# Tuning a nanobody against a bacterial B12-binding domain-containing protein

The nanobody covers a mixed surface on its target, a bacterial B12-binding domain-containing protein. Helices present tyrosines and charged side chains, strands add nonpolar residues, and loops offer backbone groups for hydrogen bonding.

Target sequence: MEAAMQQLATTYEEYLGALRSGDRRVALNTVRMALAEGADIRDLYMDVLQPAMYEVGRLWETNQFTVAQEHLATAITQSVMAQIYAAVICNPPIGRTMVATCIGGELHELGIRMVSDFFEIEGWDVFYLGANMPPDDVISMIDEHRAHLLAISVTLGGHVMQVRELINAVRASHVGRRVKIMVGGQPLNRSPDAWKAIGADFTAGDAREAVKMATEVLA

Starting nanobody: EVQLLESGGGEVQPGGSLRLSCAASGFTFSSYIMSWYRQAPGKQREWVSTIFPRGLALYAESVKGRFTISRDNAKNTLYLQMSSLRAEDTAVYYCAKFRGFIFGSIPNPEDYDYWGQGTLVTVKP

Predicted complex (target, then binder):
Amino acid sequence: MEAAMQQLATTYEEYLGALRSGDRRVALNTVRMALAEGADIRDLYMDVLQPAMYEVGRLWETNQFTVAQEHLATAITQSVMAQIYAAVICNPPIGRTMVATCIGGELHELGIRMVSDFFEIEGWDVFYLGANMPPDDVISMIDEHRAHLLAISVTLGGHVMQVRELINAVRASHVGRRVKIMVGGQPLNRSPDAWKAIGADFTAGDAREAVKMATEVLA
Amino acid sequence: EVQLLESGGGEVQPGGSLRLSCAASGFTFSSYIMSWYRQAPGKQREWVSTIFPRGLALYAESVKGRFTISRDNAKNTLYLQMSSLRAEDTAVYYCAKFRGFIFGSIPNPEDYDYWGQGTLVTVKP
Repeated sequence: MEAAMQQLATTYEEYLGALRSGDRRVALNTVRMALAEGADIRDLYMDVLQPAMYEVGRLWETNQFTVAQEHLATAITQSVMAQIYAAVICNPPIGRTMVATCIGGELHELGIRMVSDFFEIEGWDVFYLGANMPPDDVISMIDEHRAHLLAISVTLGGHVMQVRELINAVRASHVGRRVKIMVGGQPLNRSPDAWKAIGADFTAGDAREAVKMATEVLA
Repeated sequence: EVQLLESGGGEVQPGGSLRLSCAASGFTFSSYIMSWYRQAPGKQREWVSTIFPRGLALYAESVKGRFTISRDNAKNTLYLQMSSLRAEDTAVYYCAKFRGFIFGSIPNPEDYDYWGQGTLVTVKP
């Protein structure tokens, strides 16, 4: 455990360095080499990718990164996630299905993509619909795939009412009584009870907790 | 509601050590990024250290090698072990919960953190 955490810390520093220089090839190679050396993909998400993006956010907040540097780091990390996807889908299916969508800025879907990948790592079938999907289309996907879980991420504070409207539409529909609804995102994290007020069944602070909570709620 | 309660501050001689604690409640502690900040009189709050849910730790350059952040997820408690203390470490130390999340956009570590009341550390001659 200590040696594995030290290796992940080294991988983190190399990955962050690549993000600082905007070097997509180095960023990808860093993660691919860690996987080839036996790193757990869950640990790479939680201890390399997420912390690097946290630091990018801190550098941006403190004016050490421009908006362009922040956007480039986000795009590089999204590209890395897409290129290691084969390692995400290695585990056997468990017969559970999640539909996922994001409300708000399309450029910053990184968080819900990480959550979706975590669920897939744990054997869930996941249908990520992208940003700002009309409620009727969300309902149709839940129905078609007999989804157990709807995950909604909100990326901008002004969009919390759109999340409420989606949840209300789902609850009013024929799927609403059987599907569980998980929500998350920066605006909902401002208040620990905001998720209850908009009608969700639960929230989680990270992808690992999200999978745990979903398993408990559906048990 | 989120509550963060710091303790363990006090007076210490230069080169001495202290261990700060922060008891957390009202949220799933084990899922959140936690930080220590400090504020010296007349200064703005300064980031000291951040710890991720699984133990990756980040440090401000001014405290690297001297301070160690840790967490006990079973006890919902955040720690800061401070060693080799210097006069410039004199400050009120705050425990902070980040909005830390992988659900939404890139985290903004300065926004929407809940803060404790602080614990005073004084390094004396």

All structures and outcomes here are computed predictions about the interface, not measurements. Residues are numbered sequentially along each chain, without an antibody numbering scheme. Every substitution is in the binder, and each variant is built from and compared with the reference, the best design so far.

## 1. Leu58 to Lys

If Leu58 changes to Lys, the reference is predicted to remain by far the better binder. This CDR2 leucine rests against target Tyr12 and Tyr54, whereas the variant cannot be placed reliably. A charged amine is plausibly a poor substitute for a branched hydrocarbon beside these rings.

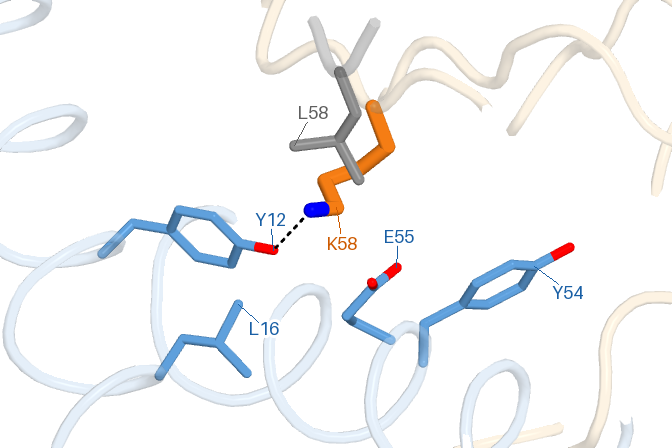
Leu58 to Lys, with the old side chain in gray, the new one in orange, and target Tyr12, Leu16, Tyr54 and Glu55 in blue. In every panel, a dashed line is a polar contact in that particular model; only those that persist from model to model count as bonds in the text.

## 2. Leu56 to Tyr and Phe103 to Tyr

The variant with Tyr replacing both Leu56 and Phe103 is expected to bind far less strongly. Leu56 meets target Ala9, Tyr12 and Pro51, while Phe103 lies against target Val115, Ser153, Met182 and Gly184. No dependable pose emerges. Either site may lack room for a larger, more polar side chain.

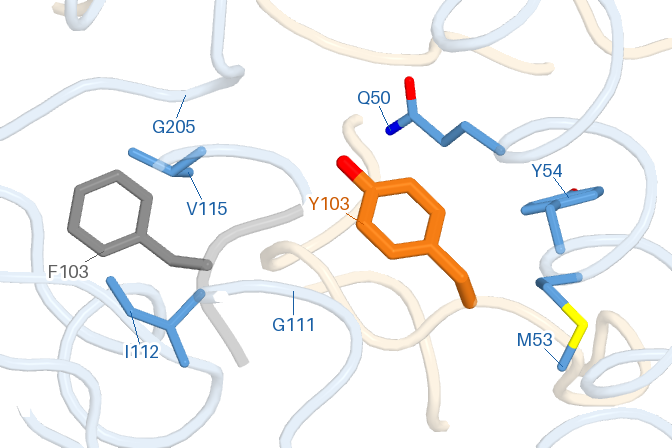
Phe103 to Tyr, overlaid on the reference pose, with target Gln50, Met53 and Val115.

## 3. Thr28 to Arg

The Thr28 to Arg variant looks, in the model, like a worse binder than the reference. Thr28 in CDR1 touches target Glu209, so arginine might seem to offer a salt bridge. The variant's placement is uncertain, however, suggesting that a nearby opposite charge is not enough without suitable geometry.

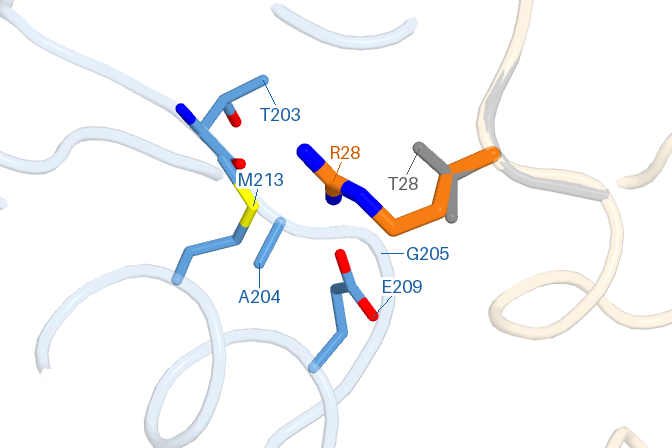
Thr28 to Arg, overlaid on the reference pose, with target Gly205, Glu209 and Met213.

## 4. Gly55 to Ser and Phe101 to Ser

The predicted effect on affinity of Gly55 to Ser with Phe101 to Ser is detrimental. Gly55 only grazes target Met5, and Phe101 brushes target Gln50, Gly185 and Gly205. Such light contacts do not explain the loss, and the variant gives no reliable pose to inspect.

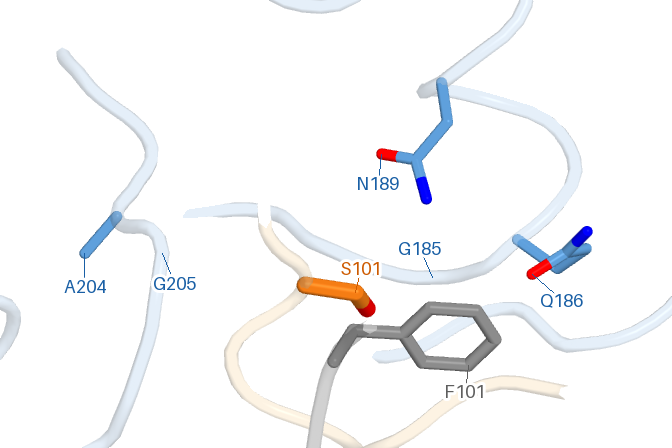
Phe101 to Ser, with target Gly185, Gln186 and Gly205.

## 5. Leu58 to Asp and Phe101 to Thr

With Leu58 to Asp and Phe101 to Thr, the binder is predicted to lose much affinity. Its position on the target becomes unclear. A short carboxylate probably cannot reproduce leucine's packing against target Tyr12 and Tyr54, although removing the lightly touching Phe101 ring may also contribute.

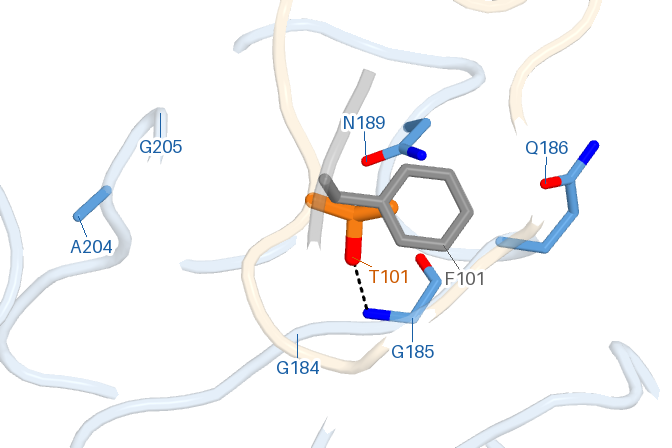
Phe101 to Thr, with target Gly184, Gly185 and Gly205.

## 6. Tyr32 to Ala and Ile33 to Tyr

If Tyr32 to Ala and Ile33 to Tyr go ahead, the reference is expected to stay the better binder. These CDR1 residues contact target Gly205 and Tyr54, respectively. The variant has no trustworthy pose, but shrinking one side chain could leave a gap, and enlarging the other could cause crowding.

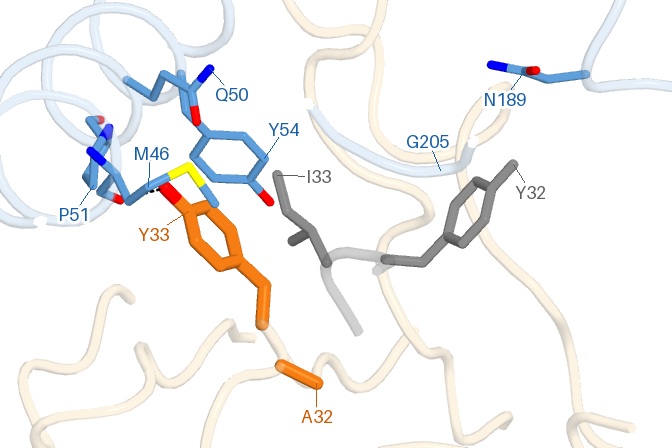
Tyr32 to Ala and Ile33 to Tyr, with target Pro51, Tyr54 and Gly205.

## 7. Ser31 to Arg and Phe52 to Pro

The Ser31 to Arg, Phe52 to Pro variant is modelled as binding much less strongly. In the reference, Ser31 hydrogen-bonds to target Glu209, and Phe52 covers target Pro51 and Tyr54. The new contacts are unresolved. Arginine may be too long to keep the bond, while proline removes an aromatic face and restricts the backbone.

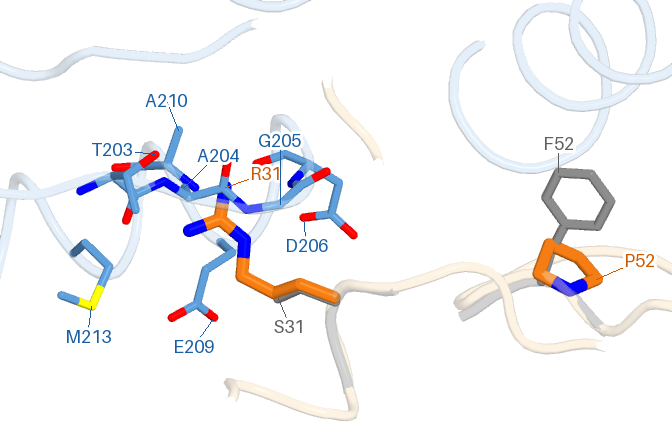
Ser31 to Arg and Phe52 to Pro, overlaid on the reference pose, with target Gly205, Asp206 and Glu209.

## 8. Phe101 to Arg

The Phe101 to Arg variant looks like a worse binder in the prediction. Phenylalanine's marginal contacts with target Gln50, Gly185 and Gly205 give way to an uncertain pose. This lone substitution indicates that position 101 matters, although those contacts do not reveal why.

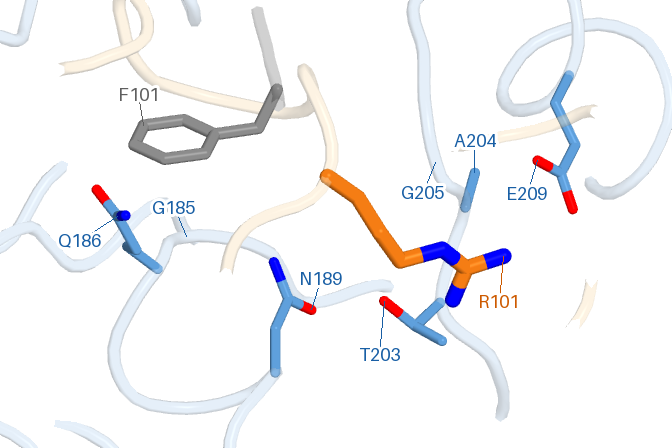
Phe101 to Arg, with target Gly185, Gly205 and Glu209.

## 9. Phe52 to Tyr and Phe103 to Asn

The computed effect on affinity of Phe52 to Tyr with Phe103 to Asn is strongly detrimental. The first adds a hydroxyl to the ring beside target Pro51 and Tyr54. The second replaces the ring against target Val115 and Met182 with a small amide. No clear pose results, and either change could disrupt nonpolar packing.

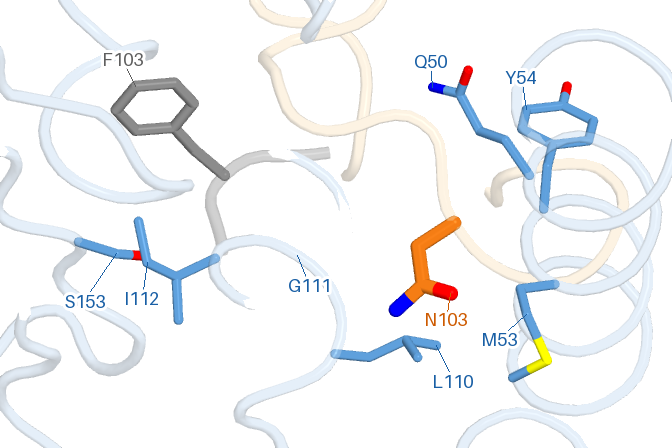
Phe103 to Asn, overlaid on the reference pose, with target Met53, Leu110 and Ser153.

## 10. Phe101 to Ile

The Phe101 to Ile variant is expected to lose a great deal of affinity. Phenylalanine only skims the target around Gly185 and Gly205, yet with isoleucine the binder finds no convincing placement. Hydrophobicity alone seems insufficient, so the ring's flat shape may matter.

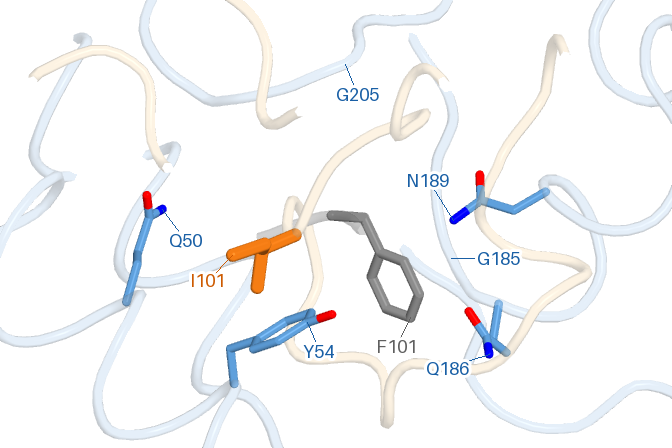
Phe101 to Ile, with target Gln50, Tyr54 and Gly185.

## 11. Thr50 to Met and Ile102 to Val

If Thr50 to Met and Ile102 to Val are made, the reference is predicted to be much the better binder. Thr50 hydrogen-bonds to target Tyr54, and Ile102 leans on target Val115. Methionine lacks the hydroxyl and valine has less reach. Either could be responsible, and the variant's pose is too uncertain to help.

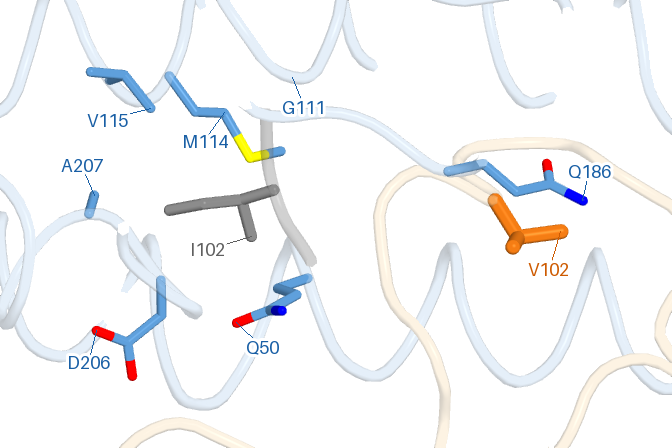
Ile102 to Val, overlaid on the reference pose, with target Gly111, Met114 and Val115.

## 12. Ile106 to Gly

The Ile106 to Gly variant is predicted to bind more strongly. In CDR3, Ile106 presses against target Gly57 and Glu70, whereas glycine only brushes target Tyr54, Gly57 and Arg58.

The pose shifts, and contacts appear elsewhere. Binder Thr28 gains a hydrogen bond to target Glu209, while binder Arg99 meets target Leu156 and hydrogen-bonds to the backbone of target Gln186. Removing a branched side chain and freeing the backbone plausibly lets the whole nanobody settle better. This variant becomes the reference.

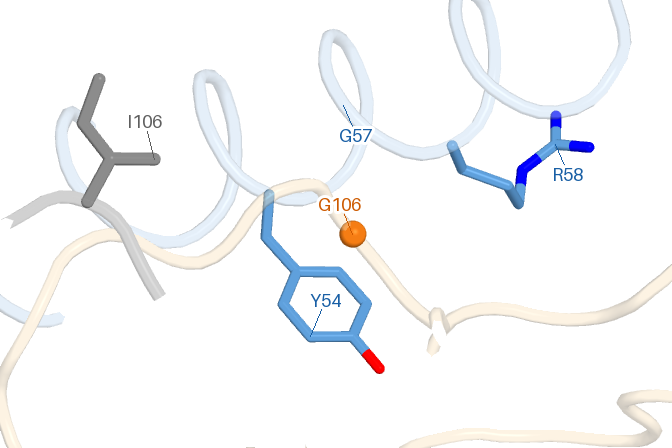
Ile106 to Gly, with the old binder overlaid on the new pose beside target Tyr54, Gly57 and Arg58.

## 13. Asp111 to Ser and Tyr114 to Gly

The Asp111 to Ser, Tyr114 to Gly variant looks, as modelled, like a better binder than the reference. Position 111 grazes target Leu156 both before and after. Tyr114 lies against target Pro192, but glycine makes no consistent contact.

Meanwhile, the backbone of binder Glu1 gains a hydrogen bond to target Asp193, and binder Arg99 gains one to the backbone of target Pro187. Losing the ring may allow a closer approach to this target loop, though removing the negative charge could also help. Both substitutions join Gly106 in the reference.

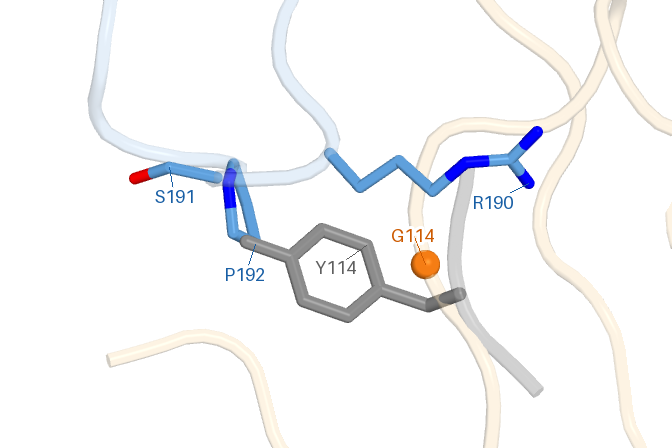
Tyr114 to Gly, with target Arg190, Ser191 and Pro192.

## 14. Phe98 to Ile and Asp113 to Leu

The expected effect on affinity of Phe98 to Ile with Asp113 to Leu is severely detrimental. Phe98 sits against target Tyr54, and Asp113 lightly contacts target Gln186, Arg190 and Pro192. The variant cannot be positioned with confidence. It may miss the aromatic pairing, a weak attraction to target Arg190, or both.

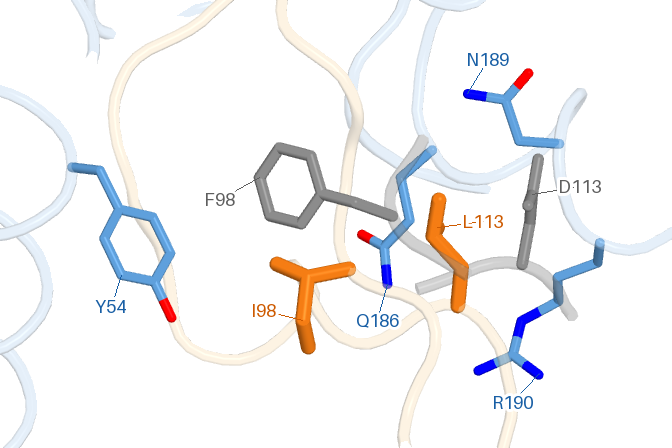
Phe98 to Ile and Asp113 to Leu, with target Tyr54, Gln186 and Arg190.

## 15. Pro107 to Asn

The Pro107 to Asn variant is predicted to suffer a large loss of affinity. Proline nestles against target Tyr54 and Arg58, whereas asparagine meets target Gly57. Binder Leu58 picks up contact with target Tyr12, but binder Arg99 loses its hydrogen bond to the backbone of target Pro187. Proline's rigid ring probably supplies packing and also holds CDR3 in shape.

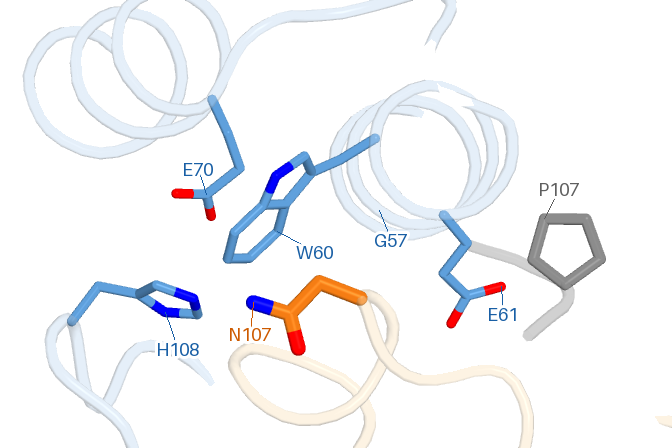
Pro107 to Asn, with the old binder overlaid on the new pose beside target Gly57, Trp60 and Glu61.

## 16. Leu58 to Tyr

If Leu58 changes to Tyr, the reference is expected to remain far the stronger binder. Leucine now rests on target Tyr54, and the tyrosine variant yields no credible pose. Together with the lysine and aspartate variants, this suggests a site suited to a nonpolar side chain of moderate size.

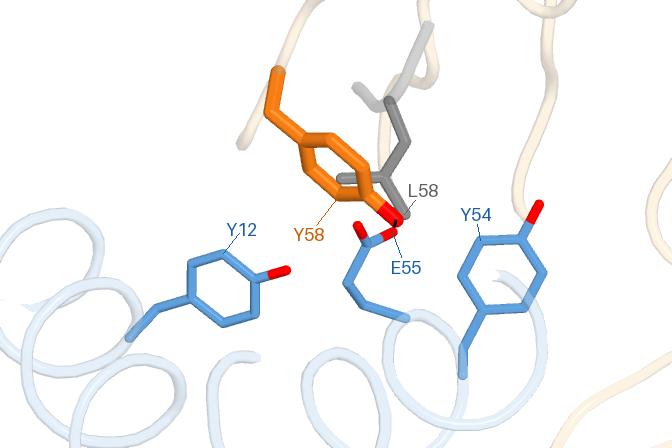
Leu58 to Tyr, with target Tyr12, Tyr54 and Glu55.

## 17. Phe101 to Tyr

The Phe101 to Tyr variant is predicted to bind less strongly. In the current reference, Phe101 fits against target Val115, Met182, Gly184 and Ala210. Tyrosine merely skims target Gly111 and Gly205, and added contact between binder Leu58 and target Tyr12 does not compensate. The hydroxyl probably keeps the ring out of this nonpolar site.

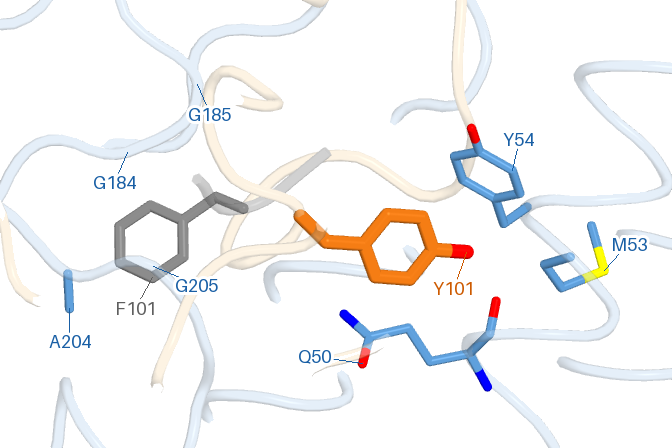
Phe101 to Tyr, with target Met53, Gly184 and Gly205.

## The resulting design

The best design carries Ile106 to Gly, Asp111 to Ser and Tyr114 to Gly. It is predicted to bind far better than the starting nanobody, with moderate confidence in the modelled interface.

Final sequence: EVQLLESGGGEVQPGGSLRLSCAASGFTFSSYIMSWYRQAPGKQREWVSTIFPRGLALYAESVKGRFTISRDNAKNTLYLQMSSLRAEDTAVYYCAKFRGFIFGSGPNPESYDGWGQGTLVTVKP

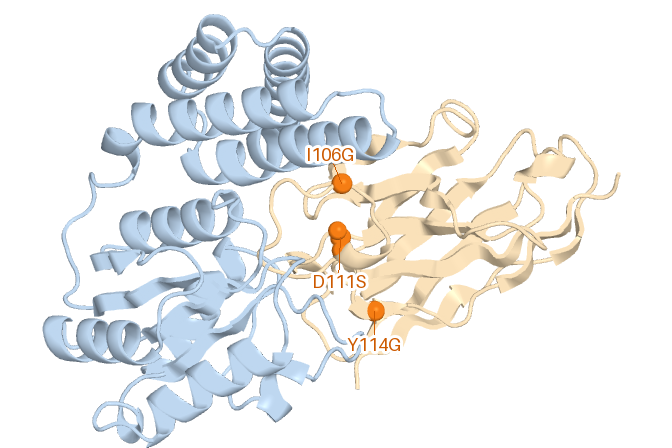
The whole final complex, with the target in pale blue, the binder in pale orange, and the substitutions at 106, 111 and 114 as orange spheres.

## What this target wants from a binder

The predictions favor surrounding target Tyr54. Binder Phe52, Leu58, Phe98 and Pro107 supply nonpolar packing, while binder Thr50 and Tyr112 hydrogen-bond to it. Single substitutions support a medium aliphatic residue at 58 and proline at 107. The evidence for positions 50, 52 and 98 comes only from paired changes.

They also favor phenylalanine at binder positions 101 and 103. Phe101 occupies the patch around target Val115 and Met182, and every variant replacing it fares worse. Phe103, changed only in pairs, ends up against helical target residues including Leu49, Met53, Leu110 and Met114.

Polar contacts complete the modelled interface. The small hydroxyl side chains of binder Thr28 and Ser31 bond to target Glu209, and binder Arg99 reaches the backbone of target Gln186 and Pro187. Binder Arg54, which is never varied, forms salt bridges with target Asp43 and Asp47.

Elsewhere in CDR3, the predictions favor less bulk: glycine at 106, and serine at 111 together with glycine at 114. They argue against charge or a large ring at binder position 58, arginine at 28, and even a conservative replacement of Phe101.